User: The target is LevR, a transcriptional regulatory protein from Eubacteriales, or possibly one domain of it.

Target sequence: MYRIFSKVAGHDQIKLINDSIVKNFSLTRVIDSLTILDSNKIIERIEDGINEFENNQKRKIPNDKKIALYVHLSCMVERLVRQAEIEEYTDLNLLIEEHQSEIKLIKNSFSVIEKSYSVQIPIAEIGYIYNIIYGPIQ

Starting nanobody: DVQLQASGGGSVQAGGSLRLSCVASQNVFFMPQMGWYRQVPGSQRERVALISNVGTSYAGSVEGRFTISRDNAKNSIYLQMNNLKPEDSAVYYCRALLYRDYWGQGTQVTVSS

Predicted complex (target, then binder):
């Protein structure tokens, strides 16, 4: 948990962290329950992917979305290593048709994860990443 | 570790309604998919309904009759089942996906003619 805060924390974002302490308590349980992955390594690889994405879009991902990305991507990589990837995404063809450039950017930005863990992120999983980055936080 | 507790099953006549509930032991807000599956003895578990951050989907046999919903404040998902038919009789399992699949113990639904 503290490593995630150090990746996203700033003086303005300390107020967001206070509002999300309950959410981060749940995030800590999720990250600490990873059974295959080294949590230090996965956090660093996710940071590399987020930085690549932000550099190519020239805009920062909001910090609440970054927190969600760290948890989601940690869980996703463990799913991929376990060969239990998400295969279903509602209206996947529409996502592909309307948002090709965002999908390509996501795939390319997180290729460091694919290389580091010898996995491929399937298009349905990219769809969930797309929703975290571009959708509302639910 | 995520624990799921399903409830709300029972016996009902054809045309009736039931509402299934599934309570998770952890925050469902971060689970990319949750859903309901059903199984009759001797068959594989089949998907009934899914809910995710992108929306809902249903098996064709239940579309228009069943509605899945999620209440993040109660760490729960629900399945409202209307216009029940005898072929809807099964054990219904809730599922949550996080870093792996988690399954509830199931709740029996029996629909009589």
């Amino acid at each position: 948990m503290y490593r995630i805060f150090s990746k996203v924390a700033g003086h303005d974002q300390i107020k967001l962290i206070n509002d999300s302490i309950v959410k981060n308590f749940s995030l800590t349980r999720v990250i600490d329950s990873l059974t295959i992955l080294d949590s230090n390594k996965i956090i660093e690889r996710i940071e590399d992917g987020i930085n690549e994405f932000e550099n190519n879009q020239k805009r920062k991902i909001p910090n609440d979305k970054k927190i969600a990305l760290y948890v989601h991507l940690s869980c996703m990589v463990e799913r991929l290593v376990r060969q239990a990837e998400i295969e279903e995404y509602t209206d996947l063809n529409l996502l592909i048709e309307e948002h090709q450039s965002e999908i390509k950017l996501i795939k390319n930005s997180f290729s460091v994860i694919e290389k580091s863990y010898s996995v491929q992120i399937p298009i349905a999983e990219i769809g969930y990443i797309y929703n975290i980055i571009y959708g509302p936080i639910q | 570790d995520v624990q799921l507790q399903a409830s709300g099953g029972g016996s009902v006549q054809a045309g009736g309604s039931l509402r299934l509930s599934c309570v998770a032991s952890q925050n469902v807000f971060f689970m990319p998919q949750m859903g309901w599956y059903r199984q009759v003895p001797g068959s594989q578990r089949e998907r009934v309904a899914l809910i995710s951050n992108v929306g809902t989907s249903y098996a064709g046999s239940v579309e228009g009759r069943f509605t899945i919903s999620r209440d993040n404040a109660k760490n729960s998902i629900y399945l409202q089942m209307n216009n029940l038919k005898p072929e809807d009789s099964a054990v219904y399992y809730c599922r949550a996906l996080l870093y792996r699949d988690y399954w509830g113990q199931g709740t029996q639904v029996t629909v009589s003619s």

What is the site like?

Model: It is largely helical, mixing nonpolar target residues such as Cys75 with polar ones such as Arg79 and Asn131. The structures, and every verdict on binding, are computed rather than measured. Numbering is sequential along each chain, not an antibody scheme. Swapped residues are always the binder's, and those they touch are the target's.

User: Gln33 hydrogen-bonds to Tyr128 and the Glu88 backbone, Gly55 grazes Thr90, and Leu98 touches Val30 and Cys75, with a backbone hydrogen bond to Arg79. Is p.Gln33Asp/p.Gly55Glu/p.Leu98Arg expected to increase affinity?

Model: No; a large decrease is expected. No reliable pose emerges, but three new charges may be costly, particularly one replacing a nonpolar contact.

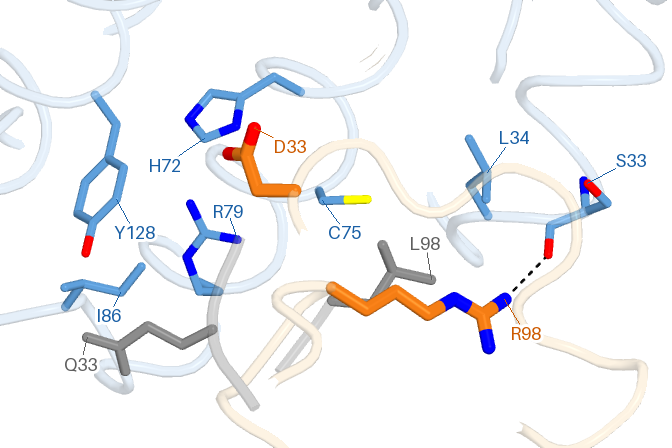
Swaps p.Leu98Arg/p.Gln33Asp, with old side chains gray, new ones orange, and target residues including Cys75 and Tyr128 blue. In every panel, a dashed line is a polar contact in that particular model; a bond that most other predictions lack is treated as absent in the text.

User: Val54 rests against Tyr89, Tyr128 and Asn131. How should p.Gln33Glu/p.Val54Arg, which also replaces that hydrogen-bonding glutamine, rank against the start?

Model: Far below it in predicted binding, with placement uncertain. Glutamate lacks glutamine's hydrogen-bond donor and arginine may crowd valine's space; either could be responsible.

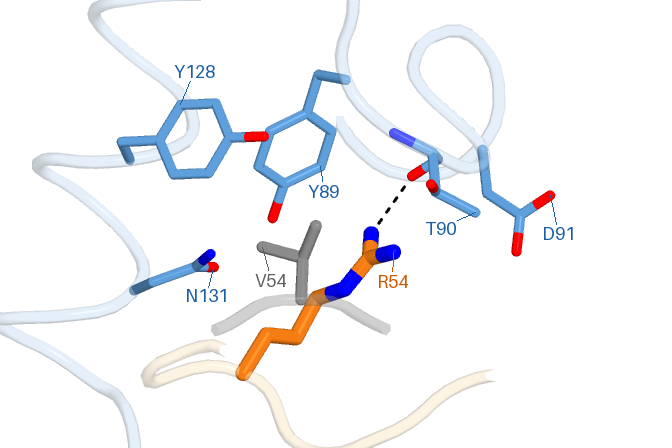
Swap p.Val54Arg with target Tyr89, Tyr128 and Asn131.

User: Phe30 leans on Lys23. How would you describe the impact of p.Phe30Tyr/p.Gln33Asn?

Model: Negative, most likely. The model settles on no clear pose, though the shorter asparagine might not reach glutamine's partners.

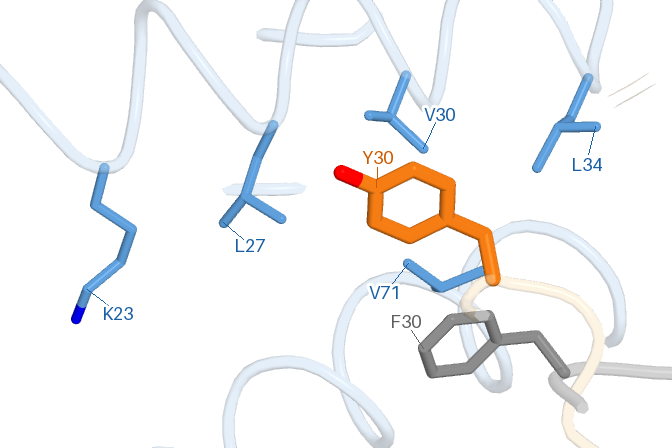
Swap p.Phe30Tyr with target Lys23, Val30 and Leu34.

User: Asn53 and Gly55 only brush Asn131 and Thr90, respectively, while Leu97 contacts Arg79 and Ile86. Evaluate p.Asn53Arg/p.Gly55Leu/p.Leu97Trp.

Model: It probably underperforms the start by a wide margin. All three side chains grow, so crowding is plausible, but there is no dependable structure to check.

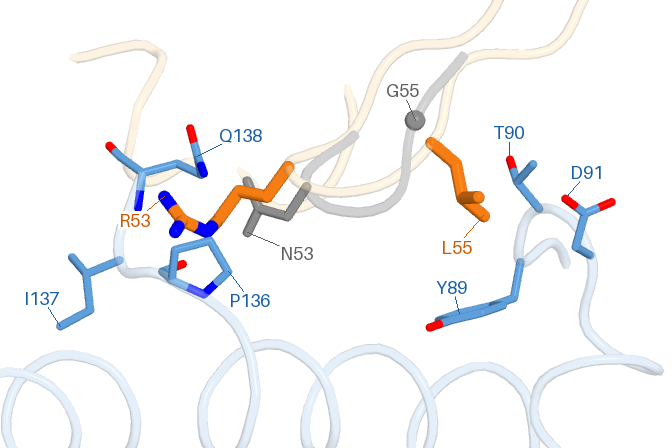
Swaps p.Asn53Arg/p.Gly55Leu overlaid on the earlier pose, with target Thr90 and Pro136.

User: Pro32 nestles among His72, Ile86 and Tyr128, next to the binder's Gln33, and Ser57 skims Thr90. Tell me what p.Pro32Tyr/p.Gln33Arg/p.Ser57Asp does to affinity.

Model: It lowers predicted affinity sharply. The new contacts are unresolved; perhaps tyrosine cannot fit where compact proline sits.

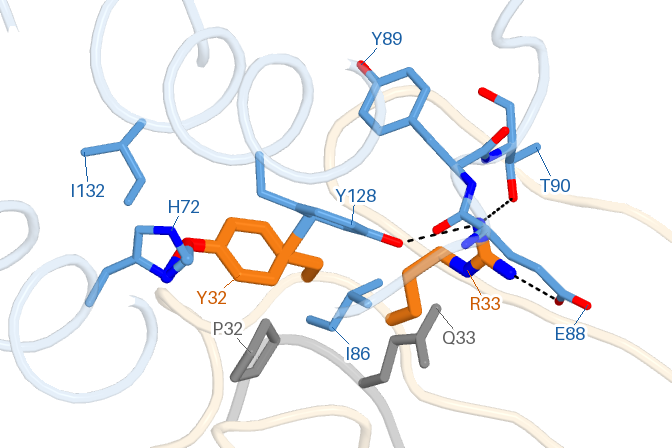
Swaps p.Pro32Tyr/p.Gln33Arg with target His72, Ile86 and Tyr128.

User: Leu50 scarcely reaches Glu88. Tyr99 lies against Ser33, Cys75 and Glu78, hydrogen-bonding to that serine's backbone. Is p.Gln33Thr/p.Leu50Arg/p.Tyr99Phe expected to increase affinity?

Model: No; a steep drop is expected, without a trustworthy pose. Lost hydrogen bonds or the bulky arginine could contribute.

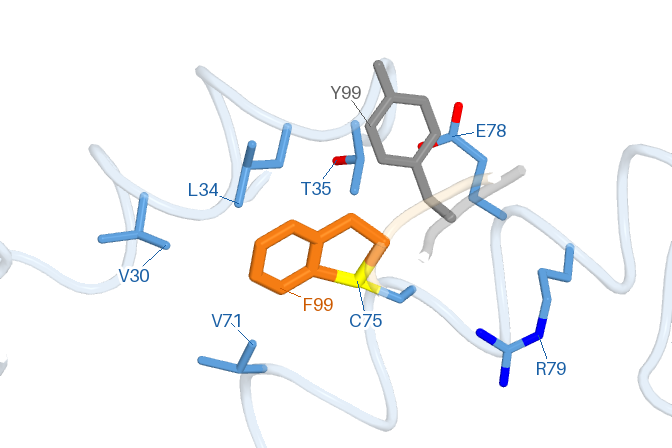
Swap p.Tyr99Phe with target Leu34, Cys75 and Glu78.

User: How should p.Pro32Tyr/p.Asn53Ser rank, replacing the nestled proline and the asparagine near target Asn131?

Model: Far below the start, by prediction. Its placement is unclear, but a second setback involving tyrosine here suggests that proline's size or rigidity matters.

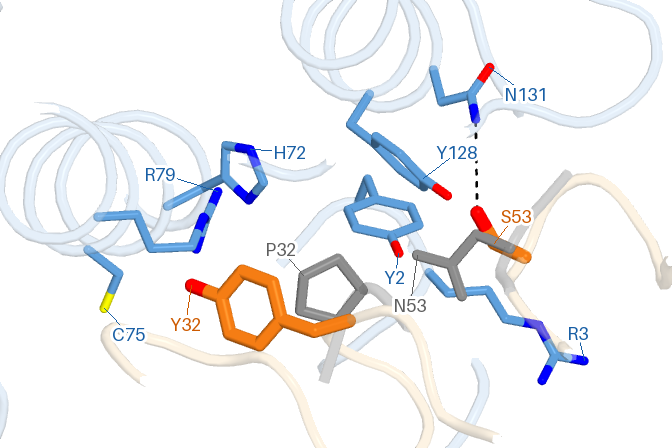
Swaps p.Pro32Tyr/p.Asn53Ser with target His72, Tyr128 and Asn131.

User: Thr56 lightly touches Thr90, and Tyr99 has its hydrogen bond to Ser33. What is the impact of p.Thr56Ala/p.Tyr99Met?

Model: Positive, most likely, so both swaps carry forward into the best design so far. Ala56 still grazes Thr90, and Met99 keeps the contacts with Ser33, Cys75 and Glu78 without the hydrogen bond. Elsewhere, Phe29 leaves Ile137 and Leu98 leaves Val30. Flexible methionine may fit more easily, but the contacts don't explain the gain.

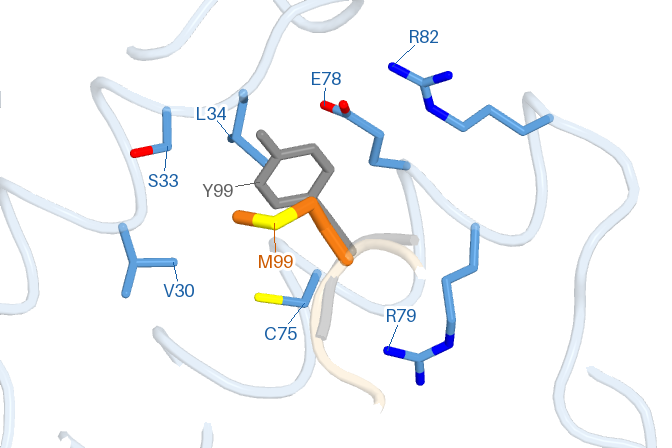
Swap p.Tyr99Met with target Ser33, Cys75 and Glu78.

User: Now Val54 touches Tyr89, Thr90 and Asn131, Ala56 borders Thr90, and Leu98 retains Cys75 and its bond to Arg79. Evaluate p.Val54Gly/p.Ala56Thr/p.Leu98Phe.

Model: It probably outperforms the best design so far by a large margin, and takes its place. The pose shifts: Phe98 adds Leu34 to leucine's contacts, Gly54 just brushes Asn131, Gly135 and Pro136, and the restored Thr56 has no steady partner. Phe29 trades Gln138 for Ala68, and Phe30 gains Val30 and Leu34.

The binder's Arg47 loses its salt bridge to Glu88, and its Ser52 no longer rests on Tyr128. Better burial of nonpolar surface plausibly outweighs those losses, with glycine perhaps making room for the shift, though no single swap can be credited.

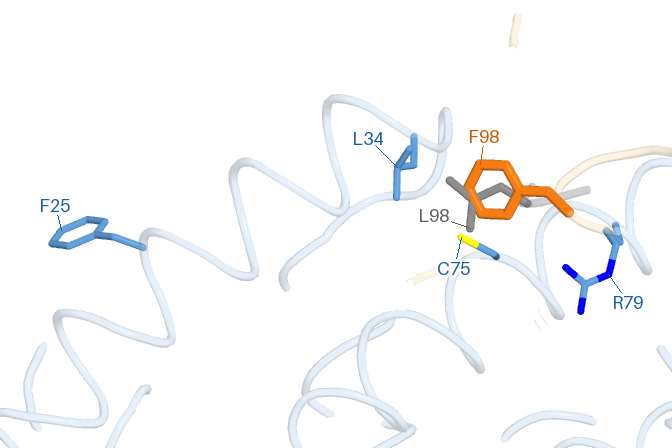
Swap p.Leu98Phe with target Leu34, Cys75 and Arg79.

User: In this design, Phe30 sits against Val30, Leu34 and Val71, and Ser52 hydrogen-bonds to Asn131. Tell me what p.Phe30Lys/p.Ser52Phe does to affinity.

Model: It is predicted to lower it greatly, leaving no convincing pose. Lysine would bring charge to a greasy patch, and phenylalanine cannot supply serine's hydroxyl.

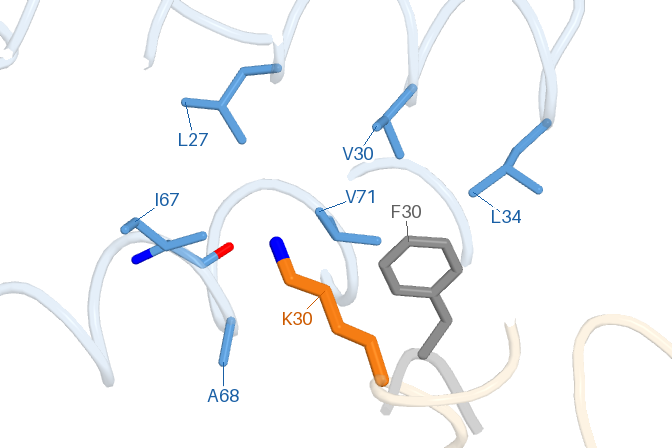
Swap p.Phe30Lys overlaid on the earlier pose, with target Val30, Leu34 and Val71.

User: Is p.Phe30Thr/p.Gly54Phe expected to increase affinity? It replaces that same ring and the glycine skirting target Asn131.

Model: No; a large decrease is expected. The binder adopts a different pose, where Thr30 has no lasting contact and Phe54 meets Tyr128 and Asn131. The new ring apparently fails to make up for the lost one, and may itself displace the binder.

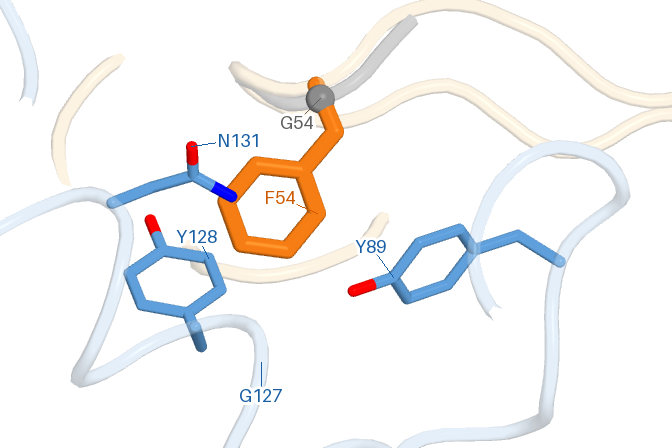
Swap p.Gly54Phe, with the old binder overlaid on the new pose, and target Tyr128 and Asn131.

User: Leu97 now rests on Ile86, and Phe30 on its nonpolar patch. How should p.Phe30Tyr/p.Leu97His rank?

Model: Far below the best design so far in modelled binding. His97 keeps Ile86, but Tyr30 retains only Val71 as the pose shifts. Phe29 loses Ala68, Ser52 its bond to Asn131, and Asn53 its contact with Ile132. Gln33 and Arg47 regain their bonds to Glu88, while Arg100 approaches the like-charged Arg82. The added hydroxyl may suit the patch poorly, though histidine could share the blame.

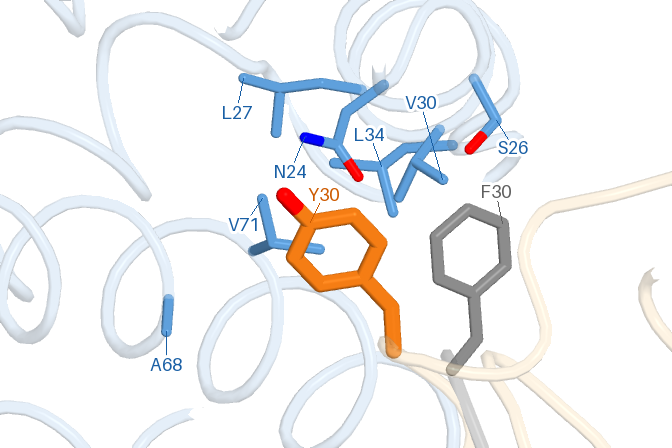
Swap p.Phe30Tyr with target Val30, Leu34 and Val71.

User: Leu50 grazes Thr90, Gly54 skirts Asn131, and Phe98 covers Leu34 and Cys75. How would you describe the impact of p.Leu50Arg/p.Gly54Ala/p.Phe98His?

Model: Strongly negative, most likely. The geometry is uncertain, but polar histidine may cover that surface poorly, and either other swap could add crowding.

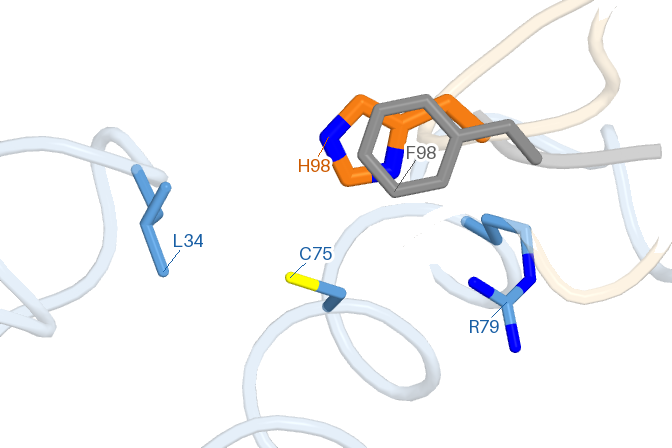
Swap p.Phe98His with target Leu34, Cys75 and Arg79.

User: Asn53 lies against Asn131 and Ile132, while Gly54 and Ser57 make only glancing contacts. Evaluate p.Asn53Leu/p.Gly54Arg/p.Ser57Tyr.

Model: It probably falls far short of the best design so far. No firm pose is predicted; three larger side chains may keep this loop, CDR2, from approaching the target.

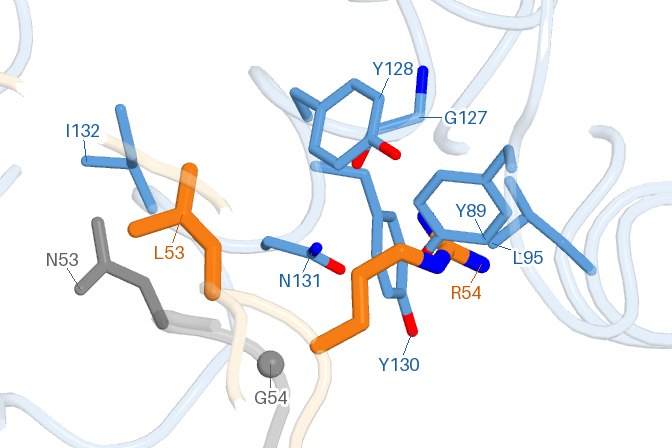
Swaps p.Asn53Leu/p.Gly54Arg overlaid on the earlier pose, with target Tyr128, Asn131 and Ile132.

User: Met99 touches Cys75 and Glu78, with Asn53 and Phe98 placed as before. Tell me what p.Asn53Asp/p.Phe98Leu/p.Met99Tyr does to affinity.

Model: It lowers computed affinity substantially. In a shifted pose, Asp53 hardly reaches Asn131 and Ser52 loses its hydrogen bond. Leu98 keeps Cys75 and Arg79 but gives up Leu34, which Tyr99 now touches along with Glu78. This fits a preference for phenylalanine and methionine, although the new charge could also explain the drop.

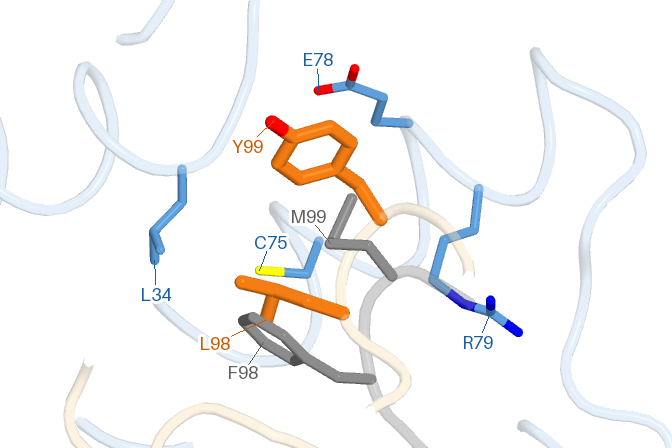
Swaps p.Met99Tyr/p.Phe98Leu with target Leu34, Cys75 and Glu78.

User: Which design is best overall?

Model: The one carrying p.Val54Gly/p.Leu98Phe/p.Tyr99Met, predicted to bind far better than the start, with a confidently modelled interface.

Final sequence: DVQLQASGGGSVQAGGSLRLSCVASQNVFFMPQMGWYRQVPGSQRERVALISNGGTSYAGSVEGRFTISRDNAKNSIYLQMNNLKPEDSAVYYCRALFMRDYWGQGTQVTVSS

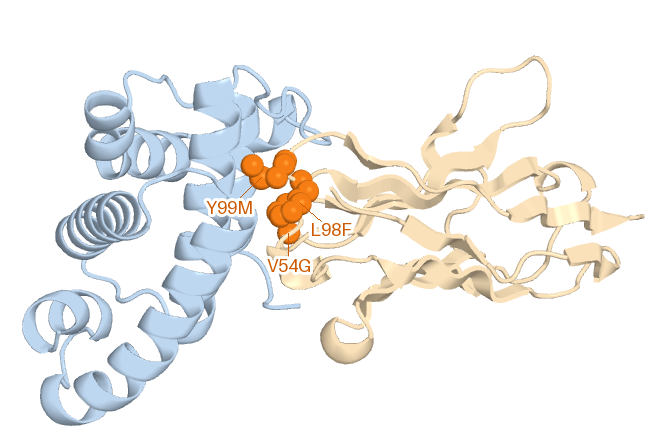
The final complex, target pale blue and binder pale orange, with side chains that differ from the start as orange spheres.

User: What does this target want from a binder?

Model: The predictions favor nonpolar coverage from CDR1 and CDR3: Phe30 on the target's Val30, Leu34 and Val71, Phe98 on Leu34 and Cys75, and flexible Met99 along Cys75 and Glu78. Compact Pro32 fits among His72, Ile86 and Tyr128, supported by Phe29 on Ala68 and Leu97 on Ile86. In CDR2 they favor small residues, with polar Ser52 and Asn53 at the target's Asn131 and glycine at position 54. The salt bridge to target Glu88 appears dispensable.

They disfavor polar or charged replacements at binder positions 30 and 98, and added bulk at 32 or 54. Every variant replacing Gln33 also fares worse, so keeping it is prudent. Because the swaps always come in groups, each of these preferences remains an inference.